Q: The target is UPF0342 protein LCA_0622 from Latilactobacillus sakei subsp. sakei: MTVNIYDDANQMATNLQTLPQFLGLQNAFAALKKDDIAFTMFKKFQTQQMTLQQKQMQGEELTDDEIQEIQELAQKIGDIDAIKNLMEQERQLSQLMDELNQIISKPIADIYQG

The starting nanobody, numbered sequentially, is: EVQLLESGGGEVQPGGSLRLSCAASGFISSLTDDSWYRQAPGKQREWVSVIEYDGTTEYAESVKGRFTISRDNAKNTLYLQMSSLRAEDTAVYYCAKYLLGSFFGRDKYWGQGTLVTVKP

A model of the two together, with the target as the first chain:
Amino acid sequence: MTVNIYDDANQMATNLQTLPQFLGLQNAFAALKKDDIAFTMFKKFQTQQMTLQQKQMQGEELTDDEIQEIQELAQKIGDIDAIKNLMEQERQLSQLMDELNQIISKPIADIYQG
Amino acid sequence: EVQLLESGGGEVQPGGSLRLSCAASGFISSLTDDSWYRQAPGKQREWVSVIEYDGTTEYAESVKGRFTISRDNAKNTLYLQMSSLRAEDTAVYYCAKYLLGSFFGRDKYWGQGTLVTVKP
Repeated sequence: MTVNIYDDANQMATNLQTLPQFLGLQNAFAALKKDDIAFTMFKKFQTQQMTLQQKQMQGEELTDDEIQEIQELAQKIGDIDAIKNLMEQERQLSQLMDELNQIISKPIADIYQG
Repeated sequence: EVQLLESGGGEVQPGGSLRLSCAASGFISSLTDDSWYRQAPGKQREWVSVIEYDGTTEYAESVKGRFTISRDNAKNTLYLQMSSLRAEDTAVYYCAKYLLGSFFGRDKYWGQGTLVTVKP
């Protein structure tokens, strides 16, 4: 029998889509998209965060205005129930992914344990 | 680059107290969930506590009433106050930060851990 690890990975990705953690995130994002104002603010936040993180990675200093603007936007979107639920679902899915990584990594870690 | 550094671990007697700190650098926004995890020798890493971006806290049942999570946004530092420590609390403690809406890639960040040993 020939093992193709990428077949197993693809099957895991398919199975993942049936789990409550995946469906919960999917539903939370769909609900956010239905709130046009919230979704537009969320996308603005994502774009600004990505832009500023890229500046930091390139060694550029952020201005006080840039920092204040993204912090104020974060505060505004953080009070929105759809965003709160998205954060909760993202946390639950992240926890699942961490558990899967520990399972996959254990045989590797065991090499160093002897 | 985002970096998390835990401190405050050490040896303590049963019933003792320790305060763990997690210093963060490279974060621009406070829109994060901040968590503590722990991993005892030979066991899977387990969630201990979270303080959500809005200040809401939750705890694993095994630590409720004994541990308190808090955060100082001005110092960009997360804390775990541990009281009434038991031998079963012996573990490497990790802090983690999760950025909203950036799950894929590098959007969950982990520290390297600090060891807490509660002598039996």

A: All structures and outcomes here come from a prediction model, not from measurement, so real binding may differ.

Q: What do T32->A in CDR1 and F103->P in CDR3 do?

A: The variant ranks slightly better and becomes the baseline. Binder position 32 has no steady contact either way, while position 103 trades packing on target L93 for a graze of Q46. These contacts don't explain the gain.

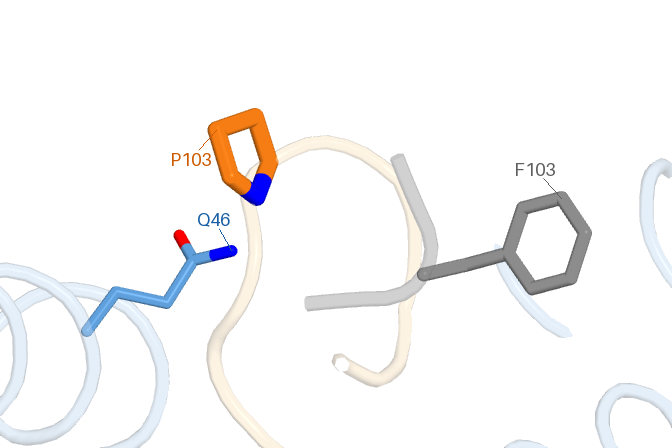
F103->P near target Q46, with the old binder overlaid on the new pose: old side chain gray, new orange, target blue. Here and below, any dashes link polar atoms that lie close in one sampled model; the text goes by what most predictions agree on, which may be fewer bonds.

Q: What about G101->N, S102->T and D107->H in CDR3?

A: Together they score below the baseline. The old residues lightly touch target Q46, Q49 and Q53, but the variant cannot be placed reliably, so no particular swap can be blamed.

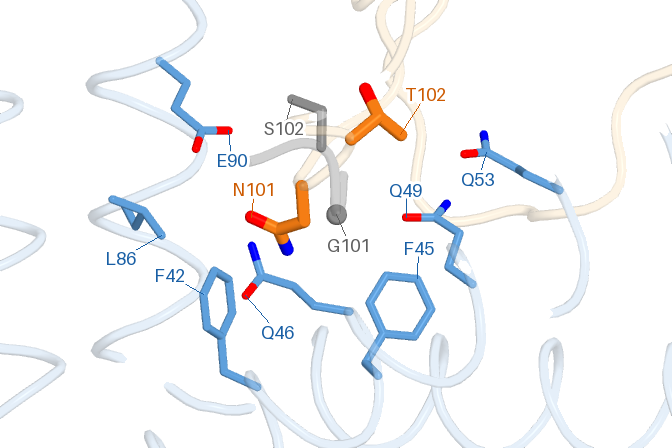
G101->N and S102->T with target F42, F45, Q46, Q49 and E90.

Q: And S102->G alone?

A: It ranks about level, so serine stays. A backbone hydrogen bond to target E90 replaces light contact with Q46 and Q49. Binder S29, however, loses its hold on target F45 and Q49, so gains and losses may cancel.

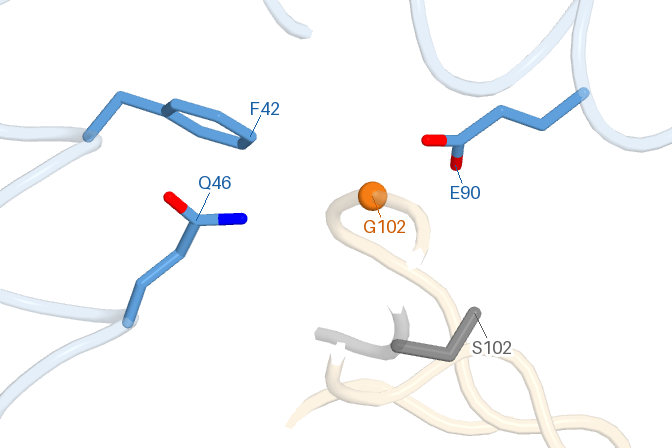
S102->G near target F42, Q46 and E90, with the old binder overlaid on the new pose.

Q: How does I28->F in CDR1 fare?

A: It comes out ahead and is kept. Both side chains only brush target Q71, which explains little. Binder D33 now rests against target R91, so the benefit may be indirect.

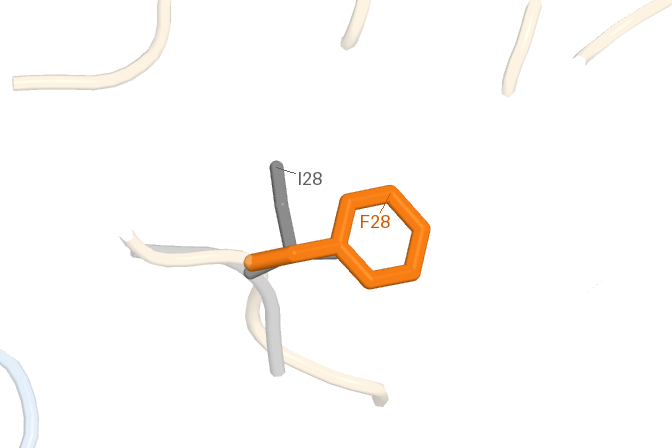
I28->F, with no target residue near enough to draw.

Q: What happens with E52->Q in CDR2?

A: This variant scores above the baseline and replaces it. Both residues lie against target R91, but glutamate also puts a negative charge near target E88. Glutamine has much the same shape without the charge, which probably relieves repulsion.

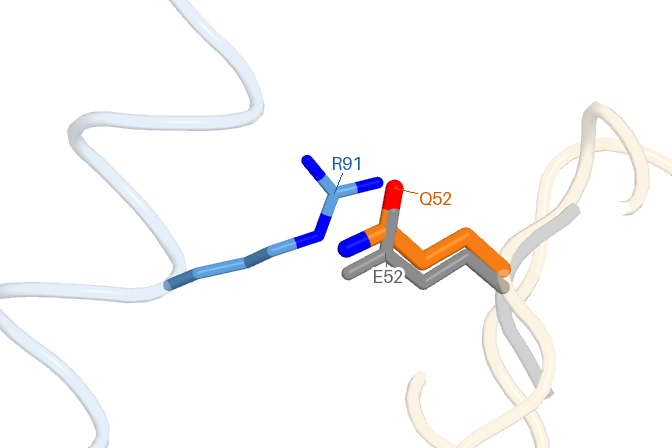
E52->Q beside target R91.

Q: And G26->T in CDR1?

A: The ranking hardly moves, and glycine remains. Threonine turns a faint contact with target Q56 into a hydrogen bond, perhaps worth little because water can serve the same role.

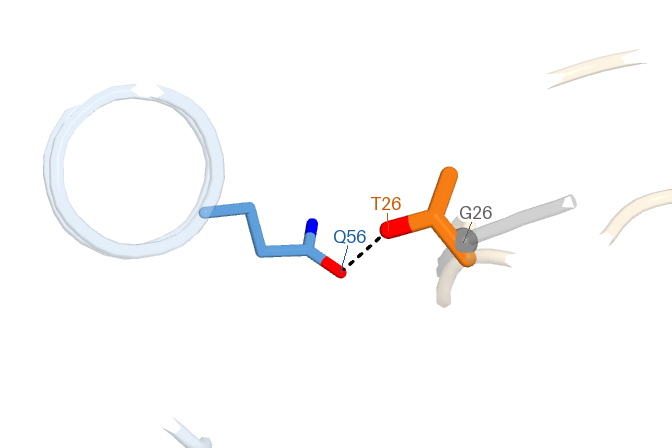
G26->T beside target Q56.

Q: What if Q52->R comes with Y98->E and R106->N in CDR3?

A: That ranks far worse and is dropped. Binder R52 forms a salt bridge with target E88 but sits near the positive R91, where glutamine simply packs. Binder E98 hydrogen-bonds to target S94 in place of tyrosine's packing, and binder N106 gives up arginine's contacts with target E90 and R91. Hydrogen bonds to target G78 and Q46 also vanish. Repulsion from R91 may contribute, but no swap is isolated.

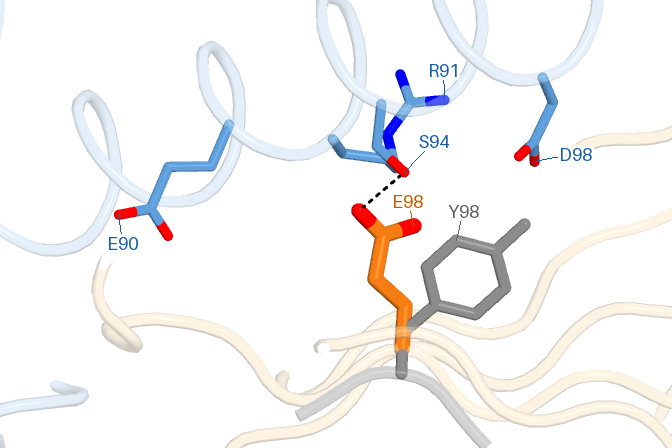
Y98->E among target E90, R91, S94 and D98.

Q: What does Y53->Q in CDR2 do?

A: It scores about the same, so tyrosine stays. Although the pose shifts, glutamine keeps the hydrogen bond to target G78's backbone and the packing on G78 and M87. The aromatic ring seems dispensable.

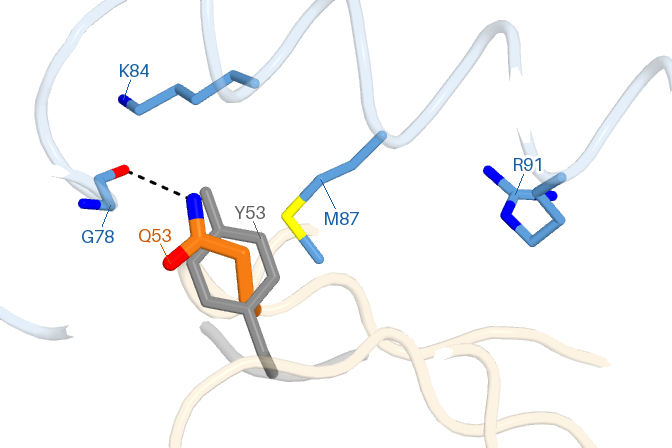
Y53->Q with target G78, K84, M87 and R91.

Q: How about Y98->E, G101->L and R106->N together?

A: The variant comes out ahead in the prediction, and all three swaps carry forward. Binder L101 keeps glycine's backbone hydrogen bonds to target Q46 and E90 and adds a side chain among target F42, F45, I83, L86 and M87. Binder E98 again bonds to target S94, while N106 only grazes it, shedding arginine's packing and its positive charge beside target R91.

Filling that hydrophobic patch between helices is a plausible source of the gain. The other two swaps also appear in the far worse variant with Q52->R, though leucine is never tested alone.

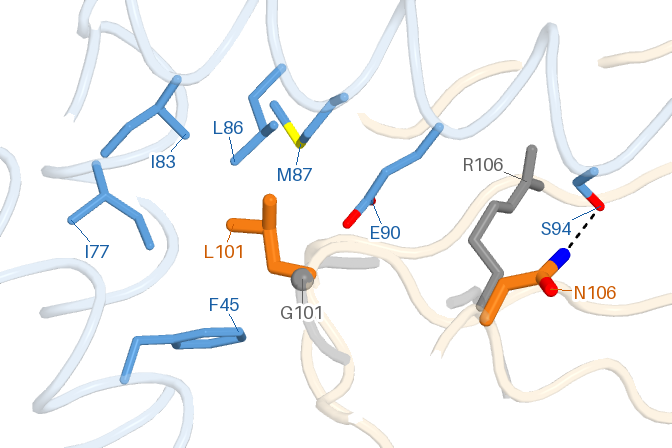
G101->L and R106->N with target F45, I83, L86, M87, E90 and S94.

Q: What comes of S30->D in CDR1 with L99->D and P103->F in CDR3?

A: It is roughly a tie, and the baseline stands. Binder D30 gains hydrogen bonds to target Q71 and Q75, where serine makes little contact. Binder D99 stays as loosely engaged as leucine, and F103 keeps target M50 but loses Q46. Binder L101 also loses target Q46 and I83, possibly offsetting the new bonds.

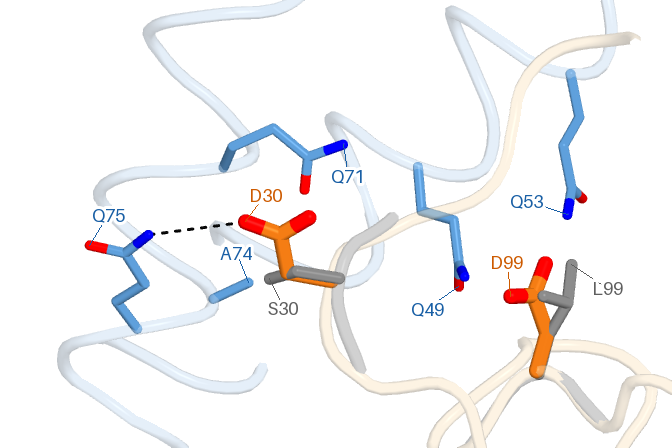
S30->D and L99->D with target Q49, Q53, Q71, A74 and Q75.

Q: And Q52->Y?

A: Tyrosine ranks worse, so glutamine stays. It still packs against target R91, but binder S29, L31 and L101 lose contacts with target Q49, M87 and Q46, respectively. The larger ring may disturb the fit elsewhere.

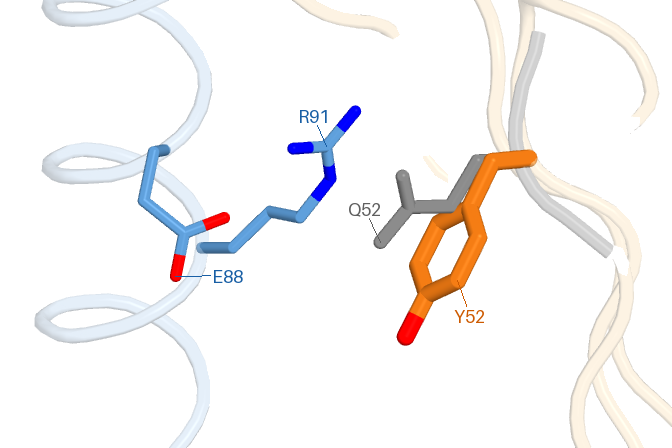
Q52->Y near target E88 and R91.

Q: How does L99->S do?

A: It comes out behind and is dropped. Leucine only skims target Q49 and Q53, and serine makes no lasting contact. Binder S29 loses its bond to target Q49, and binder L101 leaves target I83, so leucine may help position the loops.

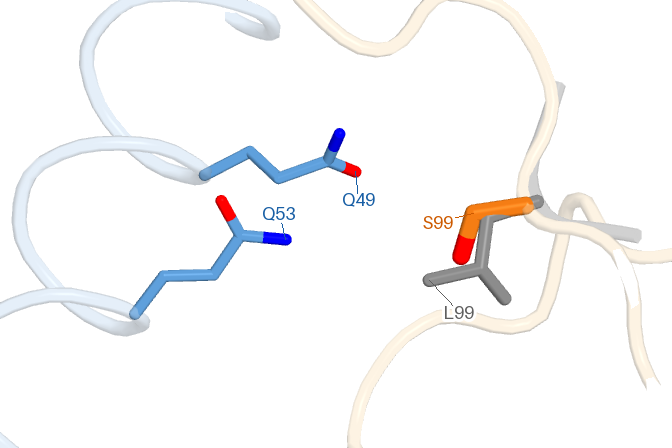
L99->S near target Q49 and Q53.

Q: What about L31->F and D33->Y in CDR1, plus L99->H?

A: These score far below the baseline, which stands. Binder F31 adds target G78 to leucine's contacts, and binder H99 packs more closely and hydrogen-bonds to target Q53. Binder Y33 bonds to target E88 and leans on R91, but aspartate's salt bridge to R91 is gone, as is binder Y53's bond to target G78. Those losses or crowding could outweigh the added contacts.

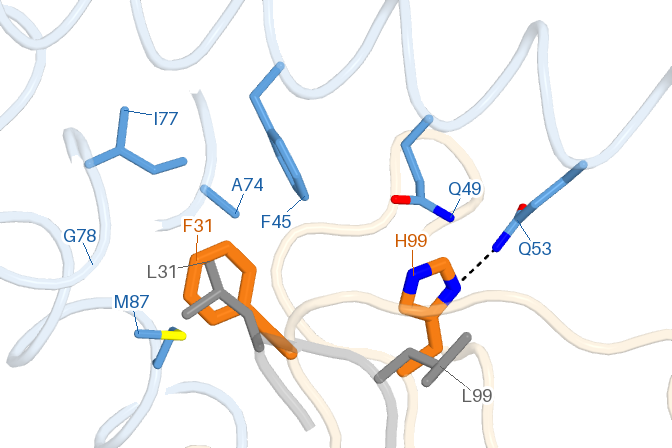
L31->F and L99->H with target F45, Q49, Q53, I77, G78 and M87.

Q: What does S102->G do on the present baseline?

A: The two rank about even, and serine is retained. Glycine replaces glancing contacts with a backbone hydrogen bond to target Q46, but binder L101 and P103 lose their contacts with that residue. It looks like an exchange of partners.

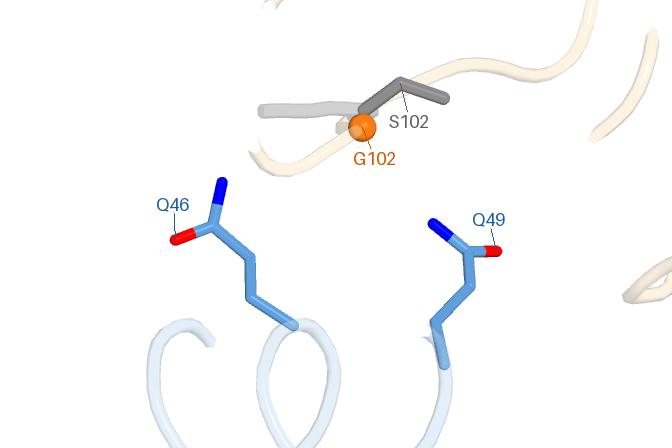
S102->G near target Q46 and Q49.

Q: And G26->L, D33->Q and Q52->D?

A: The combination ranks worse and is set aside. Binder L26 packs against target Q56, which glycine hardly reaches. The salt bridge to target R91 passes from binder position 33 to 52, and binder Y53 loses its bond to target G78. A negative charge is back near target E88, which fits the earlier hint of repulsion without proving it.

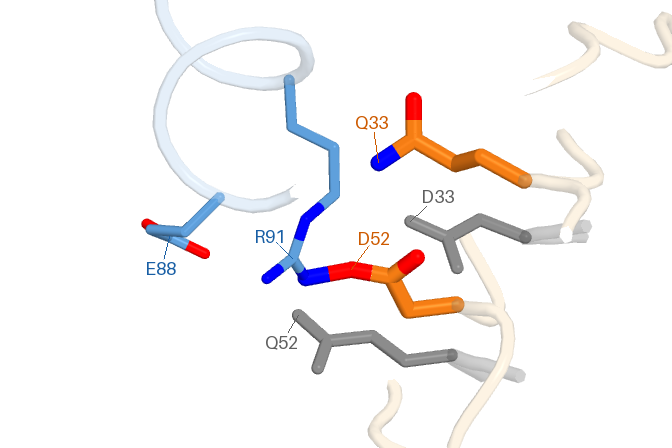
Q52->D and D33->Q near target E88 and R91.

Q: How do S102->Y and P103->Y fare?

A: They come out behind, and neither is kept. Binder Y102 goes from serine's light touches to packing on target Q49, M50 and Q53, with hydrogen bonds to Q46 and Q53. Binder Y103 holds target M50 but not Q46. Binder S29 and L101 lose their bonds to target Q49 and Q46, suggesting that the rings displace existing interactions.

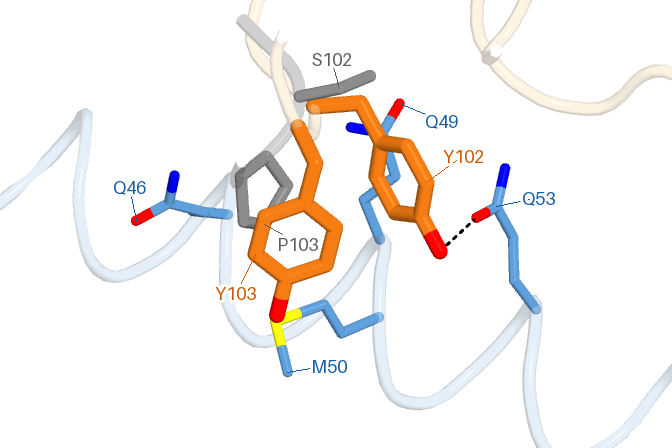
S102->Y and P103->Y with target Q46, Q49, M50 and Q53.

Q: What about S29->H in CDR1 with L101->V?

A: The variant scores on a par with the baseline and is not adopted. Binder H29 still meets target F45 and exchanges the hydrogen bond to Q49 for packing. Binder V101 keeps target F42, F45, M87 and E90 but loses I83, L86 and Q46. A smaller hydrophobic residue may suffice, unless histidine is compensating.

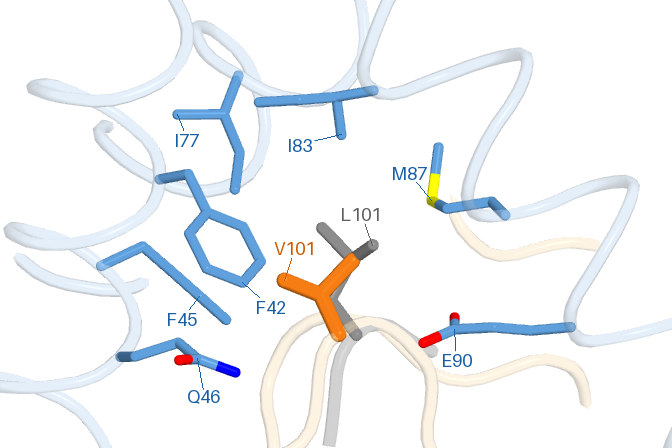
L101->V among target F42, F45, Q46, I83, M87 and E90.

Q: Which design ranks best overall?

A: The one carrying I28->F, T32->A, E52->Q, Y98->E, G101->L, F103->P and R106->N. It ranks far better than the start, and its interface is predicted with confidence.

Its sequence is: EVQLLESGGGEVQPGGSLRLSCAASGFFSSLADDSWYRQAPGKQREWVSVIQYDGTTEYAESVKGRFTISRDNAKNTLYLQMSSLRAEDTAVYYCAKELLLSPFGNDKYWGQGTLVTVKP

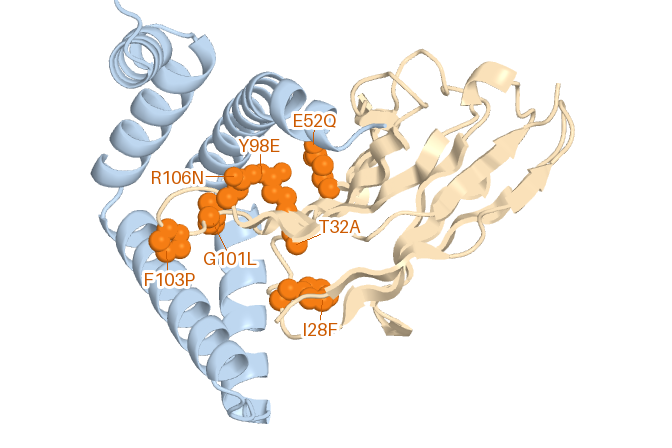
The final complex, with the target pale blue, the binder pale orange and side chains changed from the start as orange spheres.

Q: What does this target want from a binder?

A: The predictions favor hydrophobic side chains against its helices: binder L101, or perhaps valine, on target F42, F45 and M87, with binder L31 and L100 sharing M87. Binder F27 covers a second patch at target L52, L62, I67 and I70.

Around this core they favor matched polar contacts. Binder D33 and K108 form salt bridges with target R91 and D98, and binder S29 and E98 hydrogen-bond to target Q49 and S94. Binder position 53 reaches target G78 with either tyrosine or glutamine. At binder position 52, near the opposite charges of target E88 and R91, neutral, medium-sized glutamine does best.

The predictions disfavor glutamate or tyrosine at binder position 52 and serine at 99, along with the combinations that put a charge at 52, replace D33 or place tyrosines at both 102 and 103. Extra contacts bring little predicted benefit when they cost existing ones.